# A nanobody against a lipoyl-binding domain

The surface covered by the binder in this study was a stretch of β-strands and adjoining loops, where nonpolar side chains lay among polar and charged ones. It belonged to a lipoyl-binding domain-containing protein from Paenibacillus, and the binder was a nanobody with three binding loops, CDR1 to CDR3.

Target sequence: MGLQYDVTTPFAGTIERIFVSPGDPVEEGGVLFSLSAGGLTHAILAPVTGISGHMEVALGEYVISGMILTHIIEQAGEPEAEPEGEAP

Starting nanobody: EVQLVESGGGTVQPGGSLRLSCEVSGTSFRILIMGWDRQAPGKQRELVATITNTDVAQYADSVKGRFAISRDKDKNTVYLEMNNLKPEDTAVYYCDVLHSPRGSGVQYHSWGQGTQVTVSS

Modelled complex:
Amino acid sequence: MGLQYDVTTPFAGTIERIFVSPGDPVEEGGVLFSLSAGGLTHAILAPVTGISGHMEVALGEYVISGMILTHIIEQAGEPEAEPEGEAP
Amino acid sequence: EVQLVESGGGTVQPGGSLRLSCEVSGTSFRILIMGWDRQAPGKQRELVATITNTDVAQYADSVKGRFAISRDKDKNTVYLEMNNLKPEDTAVYYCDVLHSPRGSGVQYHSWGQGTQVTVSS
Repeated sequence: MGLQYDVTTPFAGTIERIFVSPGDPVEEGGVLFSLSAGGLTHAILAPVTGISGHMEVALGEYVISGMILTHIIEQAGEPEAEPEGEAP
Repeated sequence: EVQLVESGGGTVQPGGSLRLSCEVSGTSFRILIMGWDRQAPGKQRELVATITNTDVAQYADSVKGRFAISRDKDKNTVYLEMNNLKPEDTAVYYCDVLHSPRGSGVQYHSWGQGTQVTVSS
């Protein structure tokens, strides 16, 4: 199990689209969310490769700079092998 | 700065198929989201389909199951496969690209000139 990274927004705005579900694999630089601010779309990108956690925000929610949108459990680009018969 | 070159529009009979293409070119840019909007006469422009730089596709309800969006990463090209076309699909289709200059946090939207799709019996 790797490090947990917070995915935060650098911009205030309204959550327009969510492109990821909890448990999805994500790649560094991949688009996870879009926000609408003043009629402009901003994409929020994955800071690391890993597995997405729970969504901390919902569609249509207004967010401010620095708010956490989700978490990523970092992986080194391949699924980690877990001990057989155990769950995290 | 980016340039968009659209192709593939035309006239078909109901039930027919078309494939739209949009090639994005330019200097020092990174594609974030690509997609297609459409606008029929007298209607507001509507989102048809999008695909992210991680190949997550989303579709308008009116086209699900009939249209498929895909992209070619090496050519910065997005495609829209349109199957089982209906008269209500008649519209001008616009390529819609969200991109960022390399080395910048600023993001820009660019749209193509539009390509006409006409479905008539």

All structures and changes in binding described here were computed, not measured. Residues are numbered sequentially along each chain, not by an antibody scheme. Every edit was made in the binder, and each design was built on and compared with the running best, initially the starting nanobody.

## The CDR3 edge

The first edit, Gly105→Thr, replaced a CDR3 residue that made no steady contact with the target. Upon this edit, the complex was predicted to form about as readily as before. Threonine found no partner either, which probably explained the indifference. A hydrogen bond from binder Thr50 to target Arg17 disappeared at no evident cost. The edit was not kept.

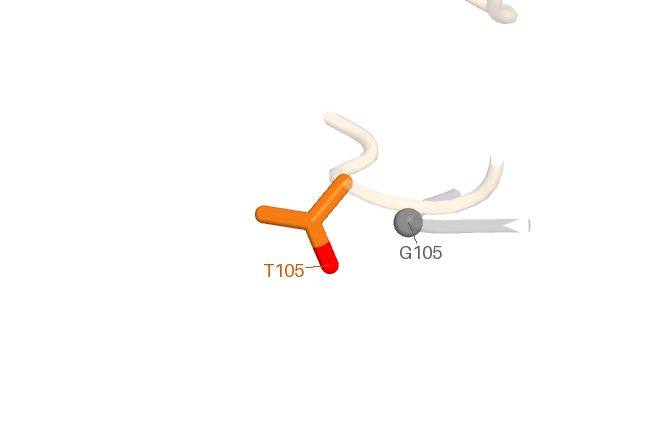
Gly105→Thr, with no target residue near enough to draw; close-ups show the old side chain in gray, the new one in orange and target residues in blue. The close-ups each come from a single predicted structure, whose polar contacts are dashed; some don't hold up in repeat predictions, and the text doesn't count them.

His109→Lys altered a CDR3 residue that only grazed target Thr41. With lysine introduced, the predicted affinity held roughly steady. The new side chain made no lasting contact, so its positive charge apparently went unused, and the Thr50 hydrogen bond was again absent. His109 stayed.

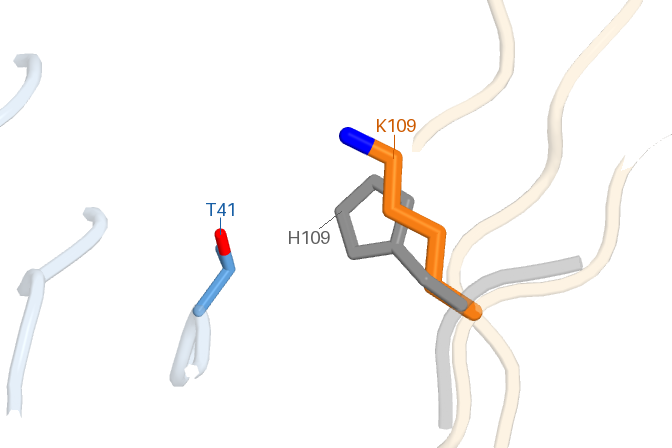
His109→Lys beside target Thr41.

## CDR1 and CDR2 against the target

In CDR2, Thr52→Ile changed a residue packed against target Phe19 and Val31. With this edit, the modelled binder appeared to bind more tightly. Isoleucine retained both partners, although binder Thr54 no longer packed against target Gly30. Exchanging a hydroxyl for more hydrocarbon plausibly suited this nonpolar patch in its current surroundings. The design became the running best.

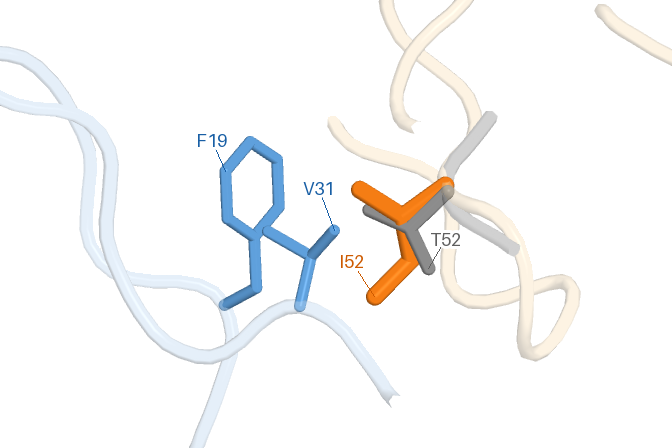
Thr52→Ile with target Phe19 and Val31.

Ile33→Val shortened a CDR1 side chain that rested on the same two target residues. By prediction, this mutant should bind far less avidly than the running best. It could not be placed on the target with confidence, so its contacts were unknown. Valine is only one carbon smaller, which suggested that position 33 needed enough reach to fill the space against the patch. Ile33 was retained.

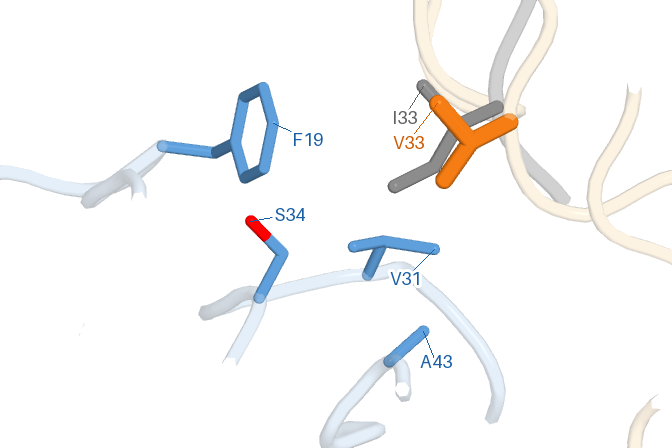
Ile33→Val with target Phe19, Val31, Ser34 and Ala43.

Asn53→Thr removed a CDR2 amide from a residue that hydrogen-bonded to the backbone of target Gly29 and Val31. In this variant, the predicted interaction was weakened, and no reliable binding geometry emerged. Threonine can also form hydrogen bonds, but its shorter, branched side chain probably could not meet the backbone groups as asparagine had. The edit was discarded.

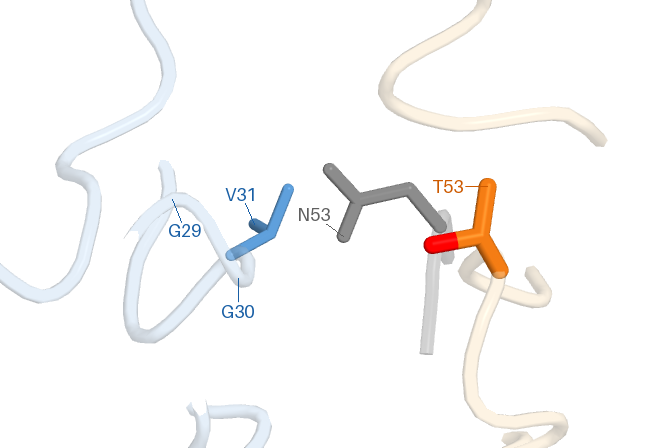
Asn53→Thr with target Gly29, Gly30 and Val31.

Leu32→Gly stripped away a CDR1 side chain that lay against target Leu45. In the model, this seemed to hurt binding severely, and the position of the nanobody became uncertain. Glycine offers no side chain for packing and makes the backbone more flexible, so it may also have unsettled the neighboring Ile33. Leucine remained.

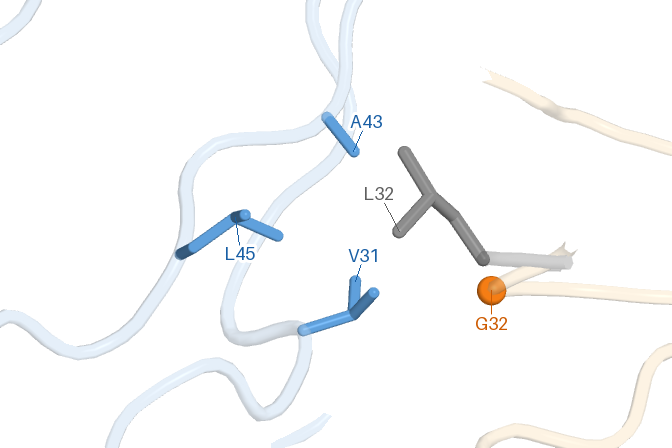
Leu32→Gly, laid onto the earlier design's pose, with target Val31, Ala43 and Leu45.

Thr54→Gln lengthened a CDR2 residue that by now only brushed target Glu27 and Gly30. Upon this edit, the complex was predicted to form much less readily, with no dependable arrangement of the two chains. Such light contacts did not explain so large a loss. Threonine may have helped shape the turn carrying Asn53, and it was kept.

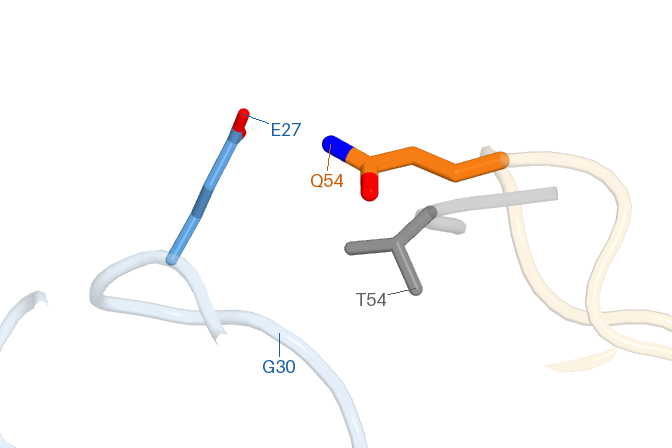
Thr54→Gln with target Glu27 and Gly30.

## The strand at target Ala43 and its neighbors

Leu98→Ile/Gly105→Tyr combined two CDR3 edits. Leu98 had packed against target Ala43, whereas Gly105 had no steady partner. With both introduced, the computed affinity was essentially unchanged. Ile98 packed against target Thr41 instead, Tyr105 just reached target His42, and binder Leu32 gained contact with Ala43. The packing seemed to have been redistributed without net benefit, and neither edit was carried forward.

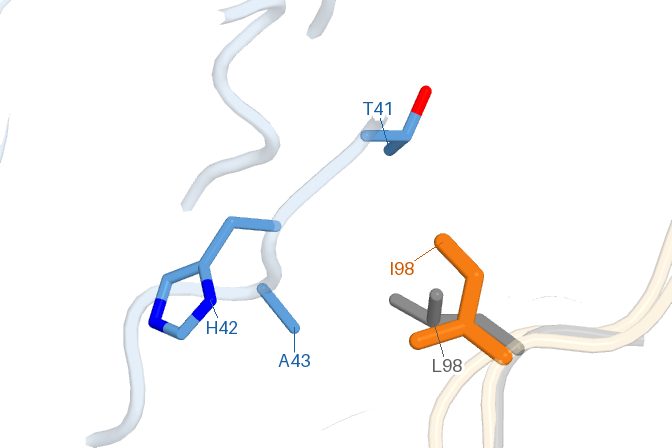
Leu98→Ile with target Thr41, His42 and Ala43.

Ile33→Glu placed a carboxylate where the CDR1 isoleucine met target Phe19 and Val31. With this edit, the modelled binder appeared to bind far less tightly and had no trustworthy placement. Burying a charge against hydrocarbon means shedding water without gaining a polar partner, a likely cause of the loss. Together with the valine result, this suggested that both size and nonpolar character mattered here. The edit was rejected.

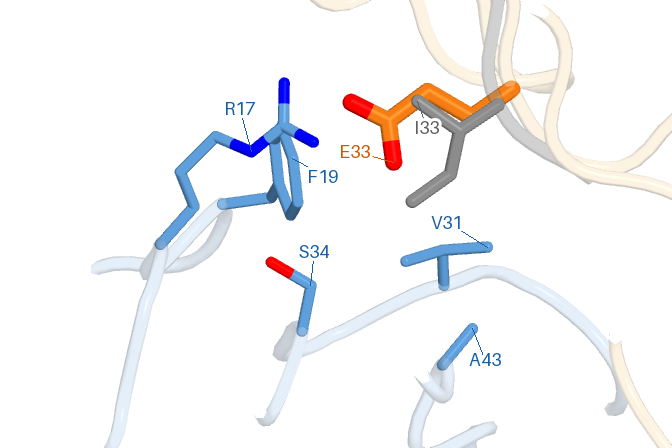
Ile33→Glu, laid onto the earlier design's pose, with target Arg17, Phe19, Val31, Ser34 and Ala43.

His99→Trp/Arg102→Leu/Gln107→His/Tyr108→His remodelled much of CDR3. Of the old residues, only Gln107 engaged the target steadily, packing against His42 and Ala43 and hydrogen-bonding to the Ala43 backbone. According to the prediction, this mutant should bind more avidly than the running best. His107 preserved the backbone bond and the packing on Ala43, while the other new residues made no persistent contact. The contacts did not account for the gain, which might have come from a better-shaped loop and could not be assigned to any one edit. All four passed into the new running best.

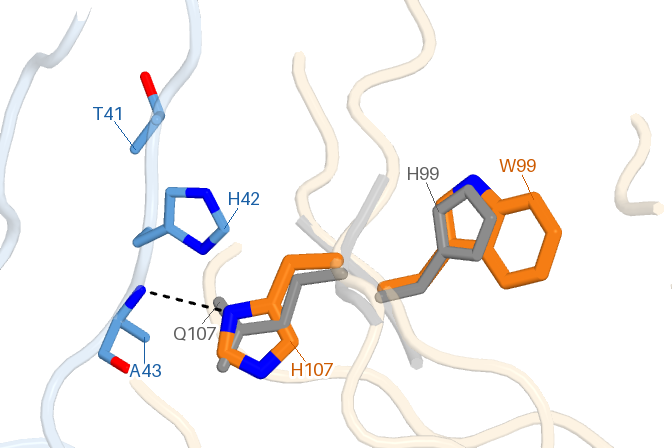
Gln107→His and His99→Trp with target Thr41, His42 and Ala43.

## The face around target Phe19

Ile52→Arg put a long, charged side chain at the CDR2 position packed against target Phe19 and Val31. In this variant, the predicted interaction was greatly weakened, and the nanobody could not be positioned reliably. A site that had accepted the compact threonine and isoleucine probably could not accommodate arginine's bulk or charge, which would also have come near the positive target Arg17. Ile52 stayed.

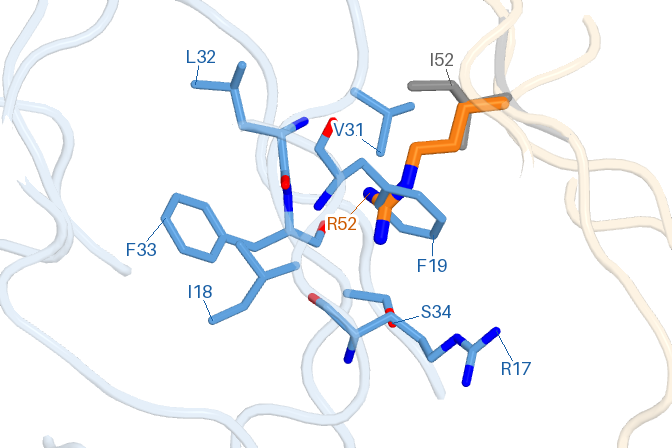
Ile52→Arg, laid onto the earlier design's pose, with target residues including Arg17, Phe19 and Val31.

Gln58→Glu changed the charge of a CDR2 residue while nearly preserving its shape. Glutamine had packed against target Arg17 and Phe19 and hydrogen-bonded to Arg17 and the Ile18 backbone. In the model, the edit seemed to hurt binding badly. Glu58 merely skimmed Ile18 and Phe19, and formed no salt bridge with Arg17. The likely difficulty was an unpaired carboxylate beside an aromatic ring, unable even to donate a hydrogen bond as the amide could. The edit was dropped.

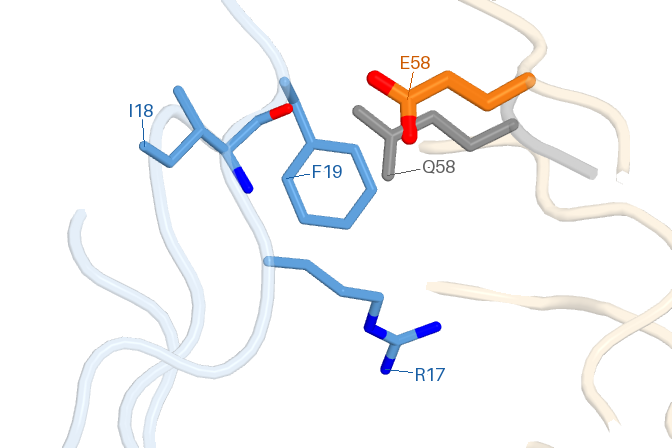
Gln58→Glu with target Arg17, Ile18 and Phe19.

His109→Arg returned to the CDR3 residue in glancing contact with target Thr41. Upon this edit, the complex was predicted to form more readily. Arg109 made a salt bridge with target Glu16 and a hydrogen bond to Thr41. Lysine had brought no gain, so arginine's longer reach and broad guanidinium group probably mattered beyond charge alone, although lysine had been tested before CDR3 was remodelled. This design became the running best.

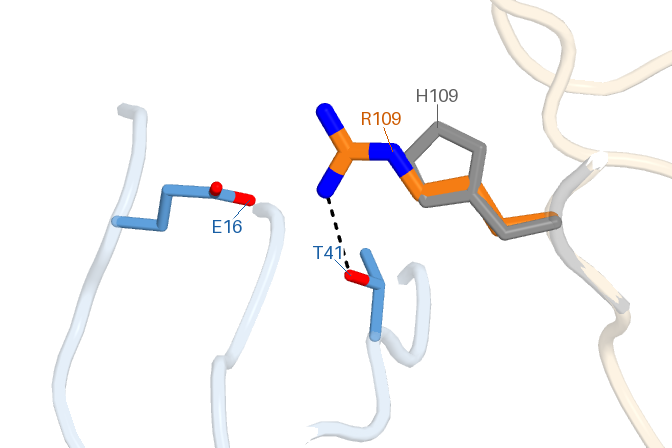
His109→Arg with target Glu16 and Thr41, the old binder laid onto the new pose.

Ile52→Thr/Gln58→Ile restored the original residue at one CDR2 position and made another nonpolar. Ile52 had packed against target Phe19 and Val31, while Gln58 had packed against Phe19 and hydrogen-bonded to Arg17 and the Ile18 backbone. With the pair, the modelled binder appeared to bind more tightly. Thr52 kept both partners, and Ile58 packed against Phe19 without the hydrogen bonds. Binder Thr50 and Val56 also settled against Phe19, and binder Thr54 against target Glu27.

Fuller enclosure of the aromatic ring plausibly outweighed the lost bonds, though neither edit could be credited alone. The result suggested that the preference at position 52 depended on its neighbors, and that Glu58 had suffered from its charge more than from missing hydrogen bonds. Both edits entered the running best.

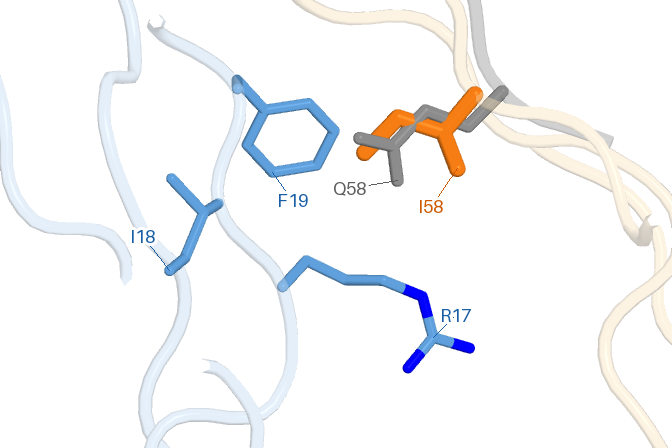
Gln58→Ile with target Arg17, Ile18 and Phe19.

## Across the three loops

Ile33→Met offered a longer, unbranched side chain in place of the one resting on target Phe19 and Val31. This mutant was expected to bind about as well as the running best. Met33 kept Phe19 but exchanged Val31 for target Ser34, and binder Arg109 gained packing against target Thr41. Unlike valine or glutamate, methionine apparently supplied both sufficient reach and nonpolar character. With no clear advantage, it was not adopted.

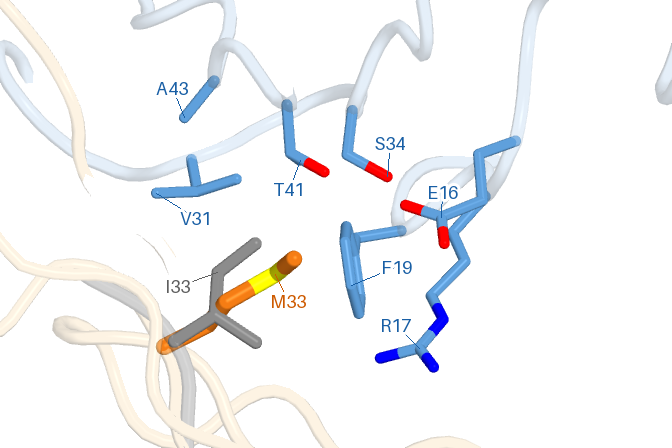
Ile33→Met with target residues including Phe19, Val31, Ser34 and Thr41.

Asn53→Lys/Ile58→Val changed two CDR2 residues, the first bonded to the backbone of target Gly29 and Val31 and the second packed against target Phe19. In this variant, the predicted interaction was sharply weakened, and no credible placement was found. Lysine may have broken the backbone bonds, consistent with the earlier loss on replacing Asn53, while valine may have covered less of the ring. Their effects could not be separated, and both were discarded.

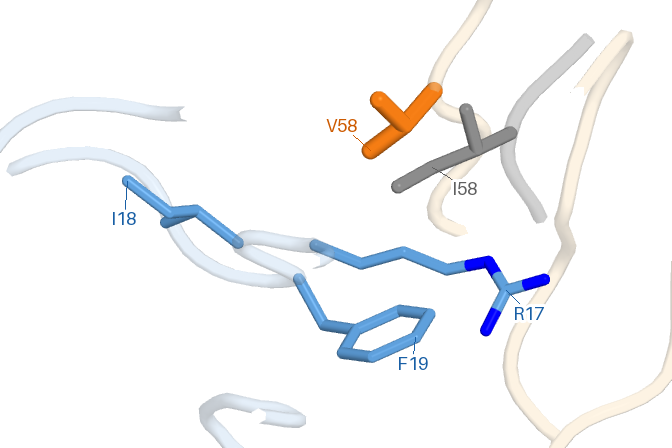
Ile58→Val with target Arg17, Ile18 and Phe19.

Gly105→Ser added a small polar side chain at a CDR3 position that now lay in faint contact with target His42. In the model, this seemed not to matter for binding. Serine touched His42 just as lightly, in keeping with a peripheral position where threonine and, in a paired edit, tyrosine had also been tolerated. Glycine was retained.

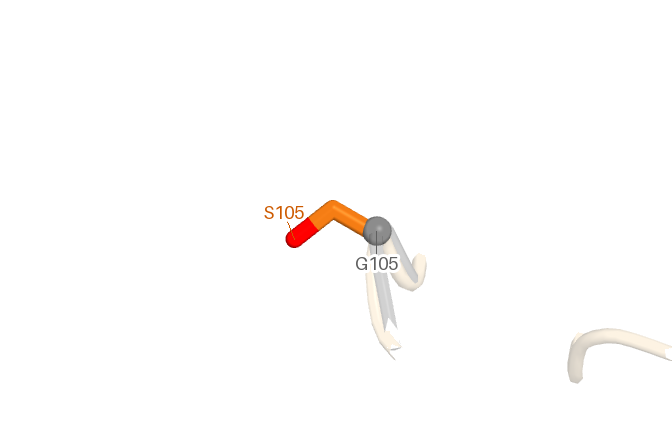
Gly105→Ser, with no target residue close enough to be drawn.

Arg30→Gly/Leu32→Ile/Val56→Ala/His107→Asn involved all three loops. Arg30 had grazed target Leu45, and Leu32 had lightly touched target Val31, Ala43 and Leu45. Val56 had packed against target Phe19, while His107 had packed against target His42 and Ala43, hydrogen-bonding to the former and to the backbone of the latter. Upon these edits, the complex was predicted to form far less readily.

Gly30 and Ile32 no longer reached Leu45, and Ala56 hardly met Phe19. Asn107 bonded to the backbone of target Thr41 instead, and binder Leu98 lost its packing against Ala43. The interface had probably loosened in several places, so no single edit could be blamed. None was kept.

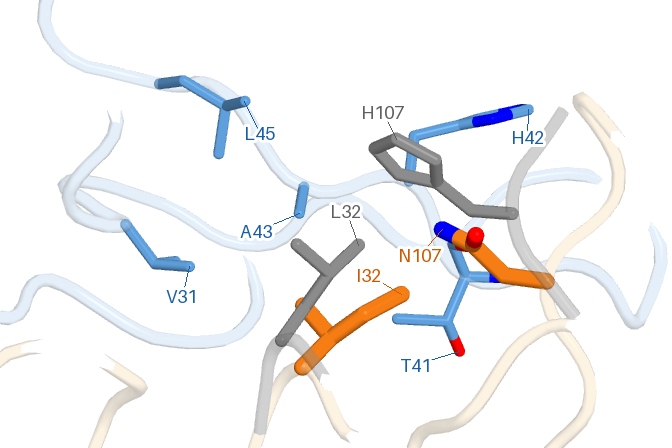
His107→Asn and Leu32→Ile with target Val31, Thr41, His42, Ala43 and Leu45.

## What this surface asks of a binder

The best design overall was the one produced by Ile52→Thr/Gln58→Ile. It was predicted to bind far better than the starting nanobody, with a confidently modelled interface. Because position 52 had returned to threonine, its net changes were Gln58→Ile/His99→Trp/Arg102→Leu/Gln107→His/Tyr108→His/His109→Arg.

Final nanobody: EVQLVESGGGTVQPGGSLRLSCEVSGTSFRILIMGWDRQAPGKQRELVATITNTDVAIYADSVKGRFAISRDKDKNTVYLEMNNLKPEDTAVYYCDVLWSPLGSGVHHRSWGQGTQVTVSS

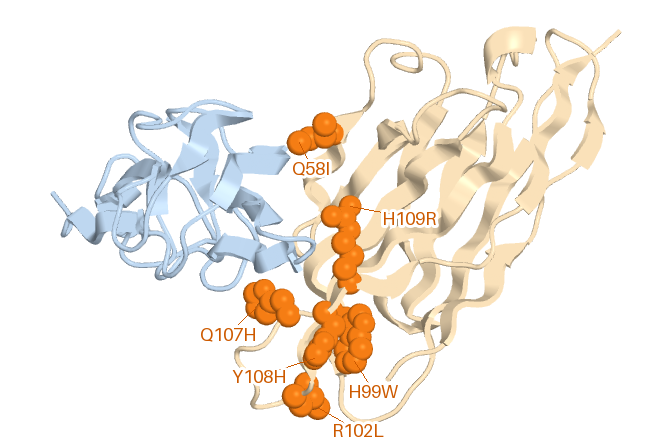
The whole final complex, with the target in pale blue, the binder in pale orange and side chains that differ from the start as orange spheres.

The predictions favored, above all, close and uncharged packing around target Phe19 and Val31. Binder Ile33 and Thr52 met both residues, while Thr50, Val56 and Ile58 further enclosed Phe19 and framework Leu47 lay against target Arg17. Position 33 called for a nonpolar side chain with the reach of isoleucine or methionine. Position 52 suited a compact, branched one, with threonine and isoleucine each successful in a different setting.

Around this core, the models favored well-placed polar groups: binder Asn53 against the backbone of target Gly29 and Val31, and Arg109 against target Glu16 and Thr41. Position 107 held the backbone of target Ala43 with either glutamine or histidine, supported by packing from binder Leu98. Binder Leu32 and Thr54 were worth preserving despite their modest contacts, whereas position 105 offered freedom but no gain.

The changes to avoid, on these predictions, were a charge at binder positions 33, 52 or 58, a smaller side chain at 32 or 33, glutamine at 54, and replacement of Asn53.